Q: How does an antibody grip a surface where acidic and basic side chains lie close together, so that a charge suiting one neighbor may repel the next? The target is a WYL domain-containing protein from Burkholderiales.

Target sequence: MRRRKHIKLRLQYSDAQDQPSERTVRPLGCFYWGKVWTLVAWCEARHAFRSFRIDRMVEVQAVEGAGGAFRDEPGKTLADFLRSVLPIDEQARFLPYFE

Starting antibody Fv: VH: EVQLVQSGPELKKPGASVKVSCKASGYNLTKLVLNWVRQAPGQGLEWMGWISFKKGKKTYADDFKGRFVFSLDTSVSTAYLQISSLKAEDTAVYYCERFFFSRNWGQGTLVTVSS VL: DIQVTQSPSSLSASVGDRVTITCITSTDDVDQFNWYQQKPGKVPKLLISGVSVLEPGVPSRFSGSGSGTDFTLTISSLQPEDVATYYCLQKHGTIKTFGQGTKVEIK

Co-folded model of the target and the binder:
């Protein structure tokens, strides 16, 4: 039986006006968008998917200790993200590669 | 391992000014953002705002816009909180703390304002 | 303004009791949620970050949960050394808001 074990991240994120924010997230995947890479993640506190530009991450730390590890959880996976943003006719094309 | 060391206690009269320092070490200053937090005797924690060592960008919480000024001296890795026109209700412990990964707090600086 | 309502303001419990402290935020747009312990005369100590992540050295009887607007700190079996004031903290962008605090005492 194969078991996936992933580590949550703490992100220090800075926007174009140097406004800082901090997030604890489950990293799901990276995507290229024309000129920038983004991280798609599940944001723990917001209970929602979020995308973050990688070039705006000031610091990234793996969460060590209890509660830092996570496993795929229904409703909080990359497949769930894609299901939420893709048109239904595109879902049959792409979801089998991520489930 | 960020360490934040604050200046010692201050006793002031109403109307005076005070400048509390917070010296940072053990971290890349270009990534360092510090919060200032106030705790009056017997009261809860109040966030006052933040300052960034990168470009000196700062924000004040609404209740602290006015007599409270954050500043930096990057040559000595130090942030400052200046309070002008001190009032008795400014009596409190003032903390600096790291914005990111909020486990790094200064030891606190007691400012006492009394006639 | 983002408000955080922390309850109860104080509680008294016996050693071994389960203790629950709740914070409710005025918005579901919270980026980070932390819990702090402060003993008299000491600086606040981070117990839980990122809603549910225990900081190193924090006993396993502490746990955090919640999402959206409702967040909870639980002490599964209260110990004498847990006598302290507890604060929650929400972060939204650059803005931080502390709860009012909960003073925990032993009967």
């Amino acid at each position: 039986m194969r078991r996936r074990k992933h580590i949550k991240l703490r992100l220090q994120y800075s926007d174009a006006q140097d406004q800082p924010s901090e997030r604890t997230v489950r990293p799901l995947g990276c995507f290229y968008w024309g000129k920038v890479w983004t991280l798609v993640a599940w944001c723990e506190a917001r209970h929602a998917f979020r995308s973050f530009r990688i070039d705006r991450m000031v610091e990234v730390q793996a969460v060590e200790g209890a509660g830092g590890a996570f496993r795929d959880e229904p409703g909080k996976t990359l497949a769930d993200f894609l299901r939420s943003v893709l048109p239904i006719d595109e879902q049959a094309r792409f979801l089998p590669y991520f489930e | 391992e960020v360490q934040l060391v604050q200046s010692g206690p201050e006793l002031k009269k109403p109307g005076a000014s005070v400048k509390v320092s917070c010296k940072a070490s053990g971290y890349n200053l270009t990534k360092l953002v510090l919060n200032w937090v106030r705790q009056a005797p017997g009261q809860g924690l109040e966030w006052m705002g933040w300052i960034s060592f990168k470009k000196g960008k700062k924000t004040y919480a609404d209740d602290f816009k006015g007599r409270f000024v954050f500043s930096l001296d990057t040559s000595v890795s130090t942030a400052y909180l200046q309070i002008s026109s001190l009032k008795a209700e400014d009596t409190a412990v003032y903390y600096c703390e790291r914005f990111f990964f909020s486990r790094n707090w200064g030891q606190g600086t007691l400012v006492t304002v009394s006639s | 303004d983002i408000q955080v309502t922390q309850s109860p303001s104080s509680l008294s419990a016996s050693v071994g009791d389960r203790v629950t402290i709740t914070c409710i935020t005025s918005t579901d747009d919270v980026d980070q949620f932390n819990w702090y312990q402060q003993k008299p005369g000491k600086v606040p100590k981070l117990l839980i970050s990122g809603v549910s992540v225990l900081e190193p050295g924090v006993p396993s009887r502490f746990s955090g949960s919640g999402s959206g607007t409702d967040f909870t700190l639980t002490i599964s079996s209260l110990q004498p050394e847990d006598v302290a004031t507890y604060y929650c903290l929400q972060k939204h962008g650059t803005i931080k808001t502390f709860g009012q605090g909960t003073k925990v005492e032993i009967k």

A: It has to place its charges carefully and pack against the surface between them. All structures and outcomes here come from modelling, not measurement. Binder residues are marked HC (heavy chain) or LC (light chain), and unmarked residues are the target's. Numbering is sequential along each chain. Each round is compared with the reference, the best design so far.

Q: The first round pairs HC F100A with LC V53F. What do these positions touch?

A: HC F100, in CDR-H3, packs against R10, L11, Q12, E22, E59 and Q61, and LC V53 against V63 and G67. The pair is predicted to be neutral and is not kept. Alanine reaches only Q12 and E22, while the new phenylalanine keeps valine's partners. HC F101 spreads onto L11 and Q12, perhaps compensating.

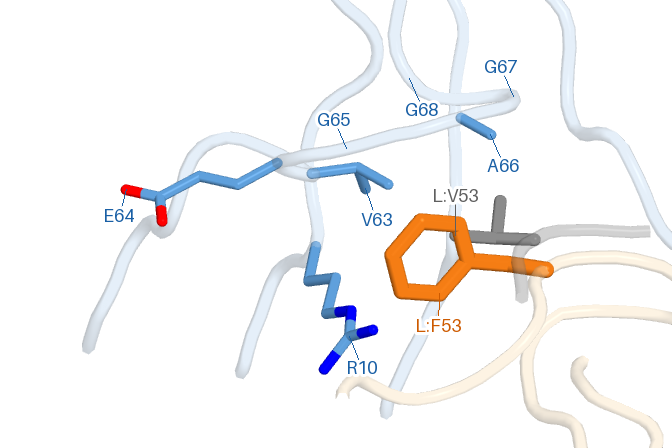
LC V53F near target V63 and G67, with the old side chain gray, the new one orange and target residues blue. These views use one predicted model apiece and draw its polar contacts as dashes; some don't hold up in repeat predictions, and the text doesn't count them.

Q: What about LC S52L, in CDR-L2?

A: The serine only grazes K8 and G67. Predicted binding is unchanged, and the reference stands. Leucine also brushes E44 but apparently finds nowhere to bury itself.

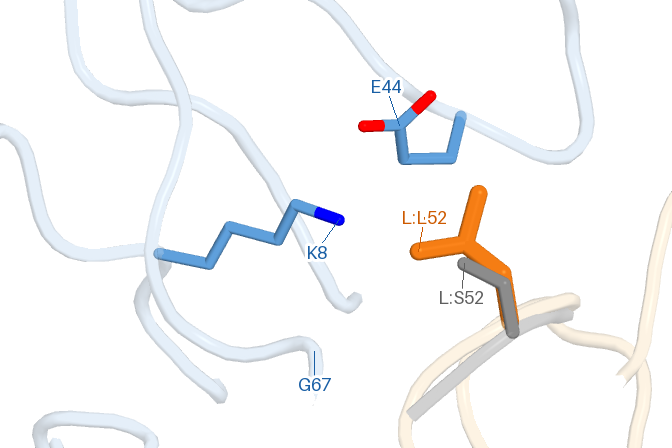
LC S52L with target K8, E44 and G67.

Q: And HC F100Y?

A: This adds a hydroxyl to the ring lying between R10 and Q61. The substitution is predicted to be tolerated, without gain, so phenylalanine stays. Tyrosine settles on Q12, P20 and S21, seemingly trading one patch for another.

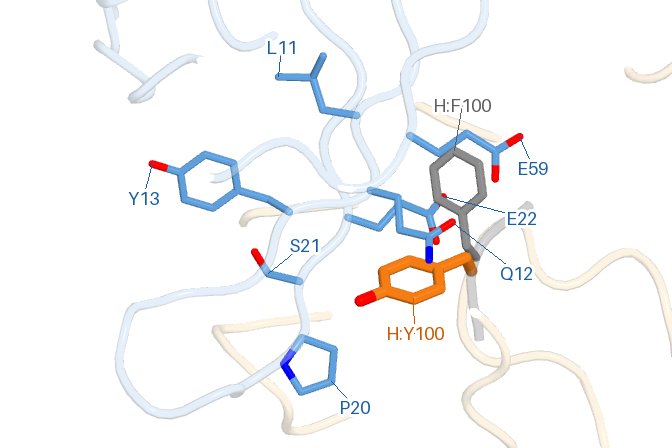
HC F100Y with target Q12, P20, S21 and E59.

Q: How do LC D29Y and LC G93K fare together?

A: The aspartate, in CDR-L1, forms a salt bridge with R46, and the glycine, in CDR-L3, skims P20 and S21. Their effect is predicted to be neutral, and neither is adopted. Tyrosine still packs against R46 and lysine remains peripheral, which suggests the salt bridge is dispensable.

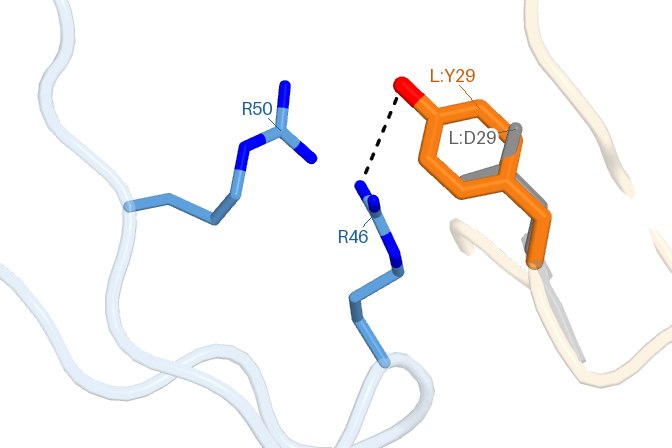
LC D29Y beside target R46 and R50.

Q: What happens with HC R103K and LC Q32E?

A: HC R103 sits near the like-charged R10, while LC Q32 hydrogen-bonds to E22 and T24. The pair is predicted to be beneficial and becomes the reference. Lysine makes no steady contact, and glutamate bonds to both T24 and its backbone, though it lies near the acidic E22. Eased repulsion or better hydrogen bonding could be responsible.

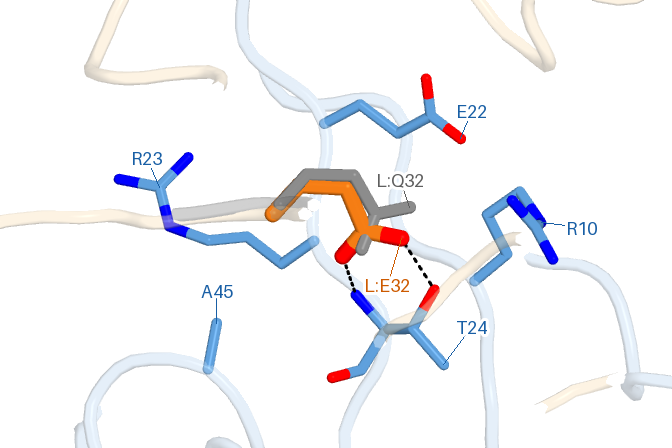
LC Q32E among target E22, R23 and T24.

Q: Next, HC F101Q?

A: This CDR-H3 phenylalanine rests on R10 and makes a backbone hydrogen bond with E22. Predicted binding is improved, so glutamine is carried forward. It keeps the backbone bond and adds a hydrogen bond to Q61, which may repay the lost packing.

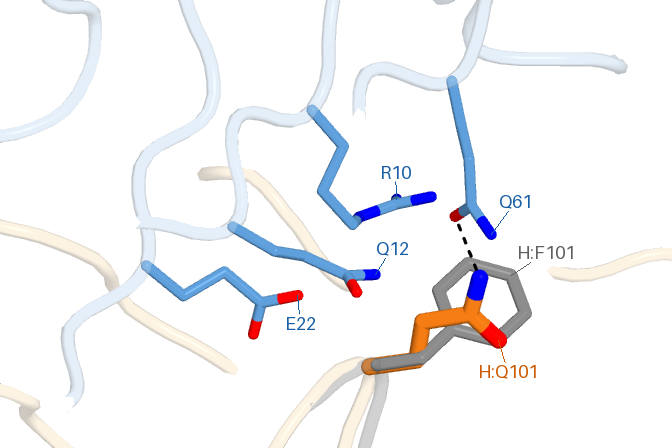
HC F101Q with target R10, E22 and Q61.

Q: What of HC K31Y with LC G50Y?

A: In the reference, HC K31 lies against V58 and pairs with E59, while LC G50 hardly meets T24 and E44. This design is much less likely to bind, by the model, and is dropped. HC Y31 keeps V58 and makes a backbone bond with Q12, and LC Y50 packs against T24 and E44. However, the salt bridge disappears, as do hydrogen bonds from HC Y27 to E59 and LC V30 to R46. Lost charge pairing or crowding might explain the cost.

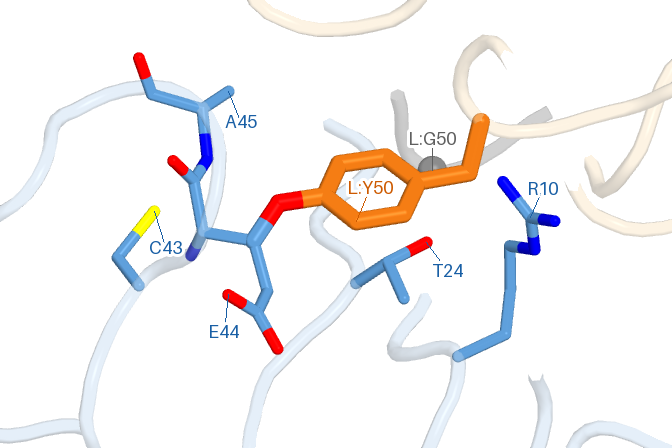
LC G50Y beside target T24, E44 and A45.

Q: Suppose HC Q101F restores the ring, alongside LC D29I?

A: The glutamine bonds to E22 and Q61, and the aspartate pairs with R46. The combination is predicted to boost binding and becomes the reference. Phenylalanine covers R10, E22 and R23, and isoleucine packs against R46. Only LC D29I separates this design from the reference that preceded HC F101Q, so isoleucine appears helpful, perhaps by suiting arginine's hydrocarbon stem. Why the earlier tyrosine pairing gave no gain is unclear.

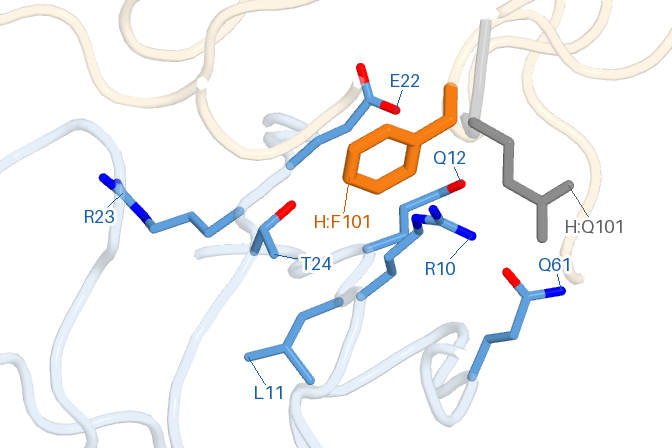
HC Q101F with target R10, E22, R23 and Q61.

Q: What does LC E55Y do?

A: It replaces a CDR-L2 glutamate that forms a salt bridge with R10. The substitution is predicted to be deleterious, so glutamate stays. Tyrosine finds no stable partner, and losing the charge pair is the likely cost.

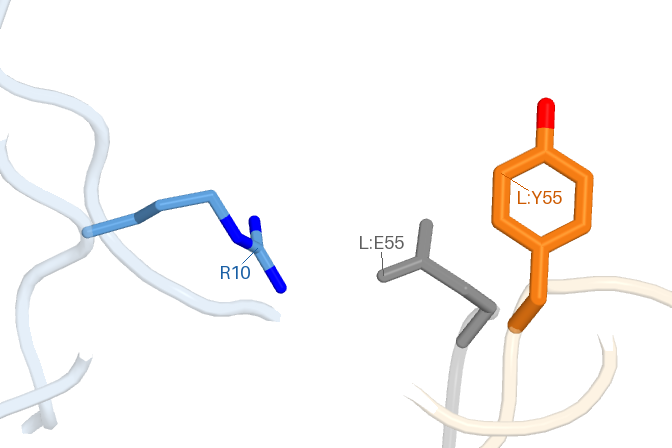
LC E55Y near target R10.

Q: And LC E55Q together with HC F99K?

A: The glutamate pairs with R10, and HC F99, in CDR-H3, covers Q12, P20, S21 and E22. Predicted binding is sharply reduced, and both are discarded. Glutamine only grazes R10, lysine retains just P20, and HC F100 slips off R10 and L11. Losing the charge and the ring may both matter.

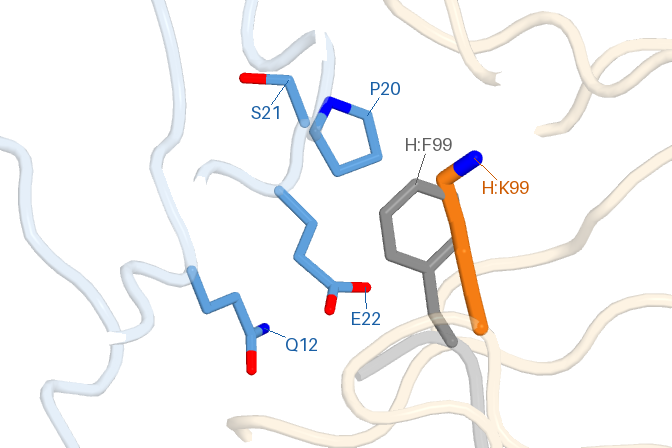
HC F99K with target Q12, P20, S21 and E22.

Q: How about HC Y27G plus LC E32R?

A: The CDR-H1 tyrosine packs against and hydrogen-bonds to E59, while the glutamate bonds to T24 and leans on R23. The pair is predicted to be severely damaging and is rejected. The model cannot place the binder reliably, so new contacts are unknown. Removing the ring or putting arginine near R23 are both plausible causes.

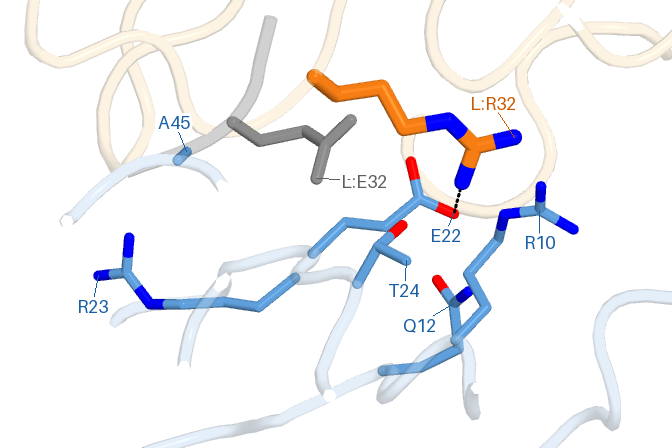
LC E32R with target E22, R23 and T24.

Q: What follows from HC F101L?

A: The ring spans R10, E22 and R23. Leucine is predicted to diminish binding, so phenylalanine remains. It keeps the backbone bond to E22 but packs only against R10. It seemingly offers neither the ring's reach nor glutamine's extra hydrogen bond.

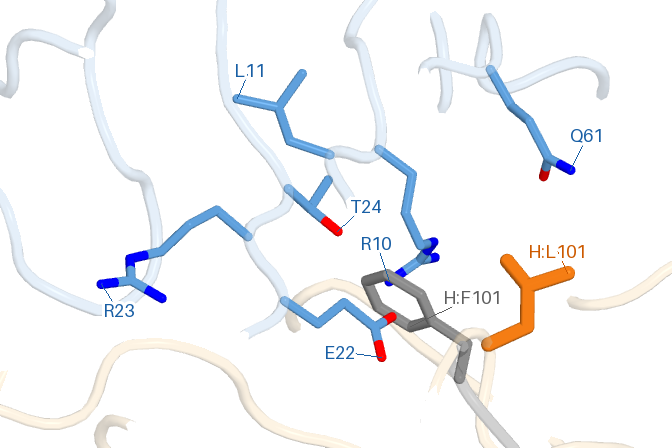
HC F101L with target R10, E22 and R23.

Q: What about HC W50V with LC D31R?

A: The CDR-H2 tryptophan lies on Q19 and P20, and the CDR-L1 aspartate bridges R23 and R46. By the model, this design is less likely to bind, and it is set aside. Valine has no lasting contact, and the new arginine faces R23, R46 and R50. Lost packing and repulsion could each contribute.

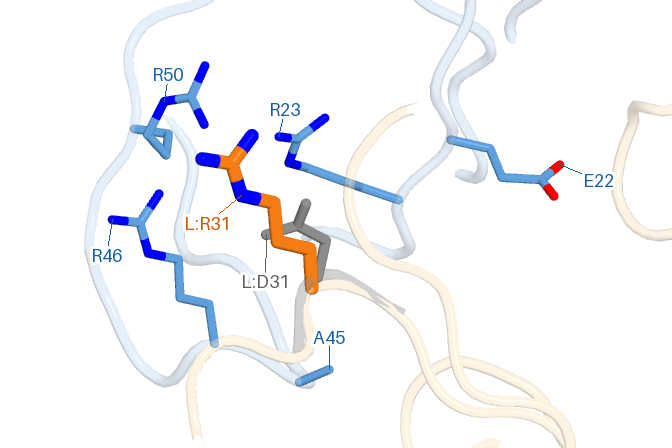
LC D31R among target R23, R46 and R50.

Q: And HC Y27F?

A: This removes the hydroxyl from the tyrosine that bonds to E59. Predicted binding is reduced, so tyrosine stays. Phenylalanine loses steady contact, and HC R98 loses its own salt bridge with E59, suggesting the hydroxyl helps organize this corner.

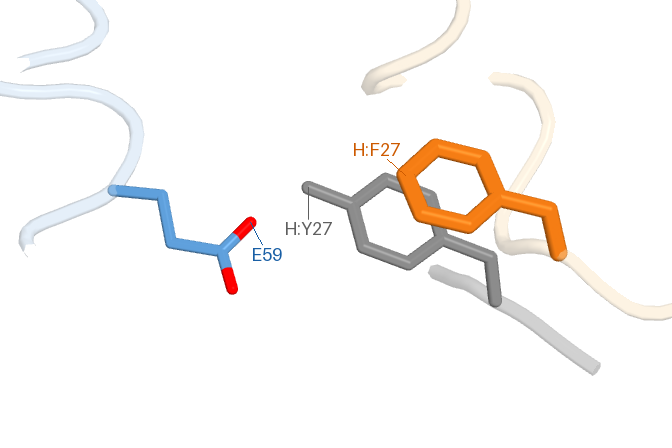
HC Y27F near target E59.

Q: What does LC E55D do?

A: It shortens the acid paired with R10 by one carbon. The substitution is predicted to be advantageous and is kept. The salt bridge survives, LC S49 gains a hydrogen bond to T24, and LC V53 packs against T24 and E44, although two hydrogen bonds elsewhere go. The shorter side chain may draw CDR-L2 closer.

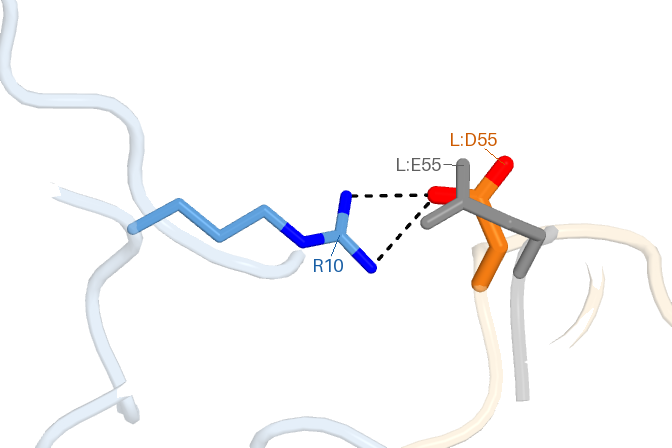
LC E55D near target R10.

Q: Which design comes out best?

A: The one carrying HC R103K, LC D29I, LC Q32E and LC E55D. Its predicted binding is greatly improved over the start, and its interface is modelled with confidence.

Final sequences: VH: EVQLVQSGPELKKPGASVKVSCKASGYNLTKLVLNWVRQAPGQGLEWMGWISFKKGKKTYADDFKGRFVFSLDTSVSTAYLQISSLKAEDTAVYYCERFFFSKNWGQGTLVTVSS VL: DIQVTQSPSSLSASVGDRVTITCITSTDIVDEFNWYQQKPGKVPKLLISGVSVLDPGVPSRFSGSGSGTDFTLTISSLQPEDVATYYCLQKHGTIKTFGQGTKVEIK

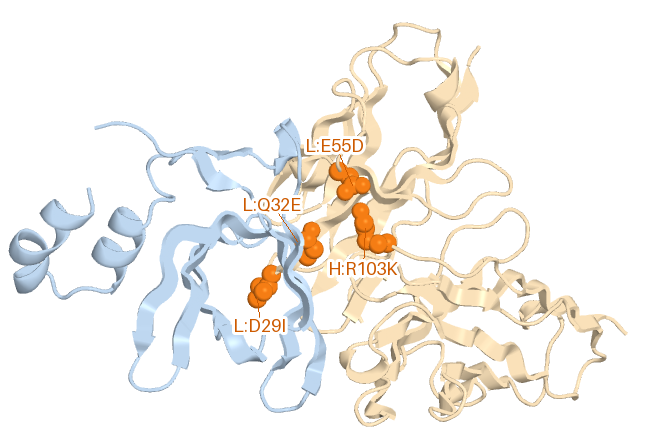
The final complex, with the target pale blue, the binder pale orange and side chains that differ from the start as orange spheres.

Q: So what does this target want from a binder?

A: The predictions favor an acid at LC 55 facing R10, preferably aspartate, and tyrosine at HC 27 bonding to E59. They favor isoleucine at LC 29 against R46, and at HC 101 either phenylalanine's broad packing or glutamine's hydrogen bond.

Paired substitutions give less certain support for rings at HC 50 and HC 99 over P20, acids at LC 31 and LC 32 near R23, lysine at HC 31 and HC 103, and glycine at LC 50. HC 100 and LC 52 appear more forgiving.

The predictions disfavor uncharged residues at LC 55, leucine at HC 101, removing the HC Y27 hydroxyl and, more tentatively, aiming positive charge at R23 and R46.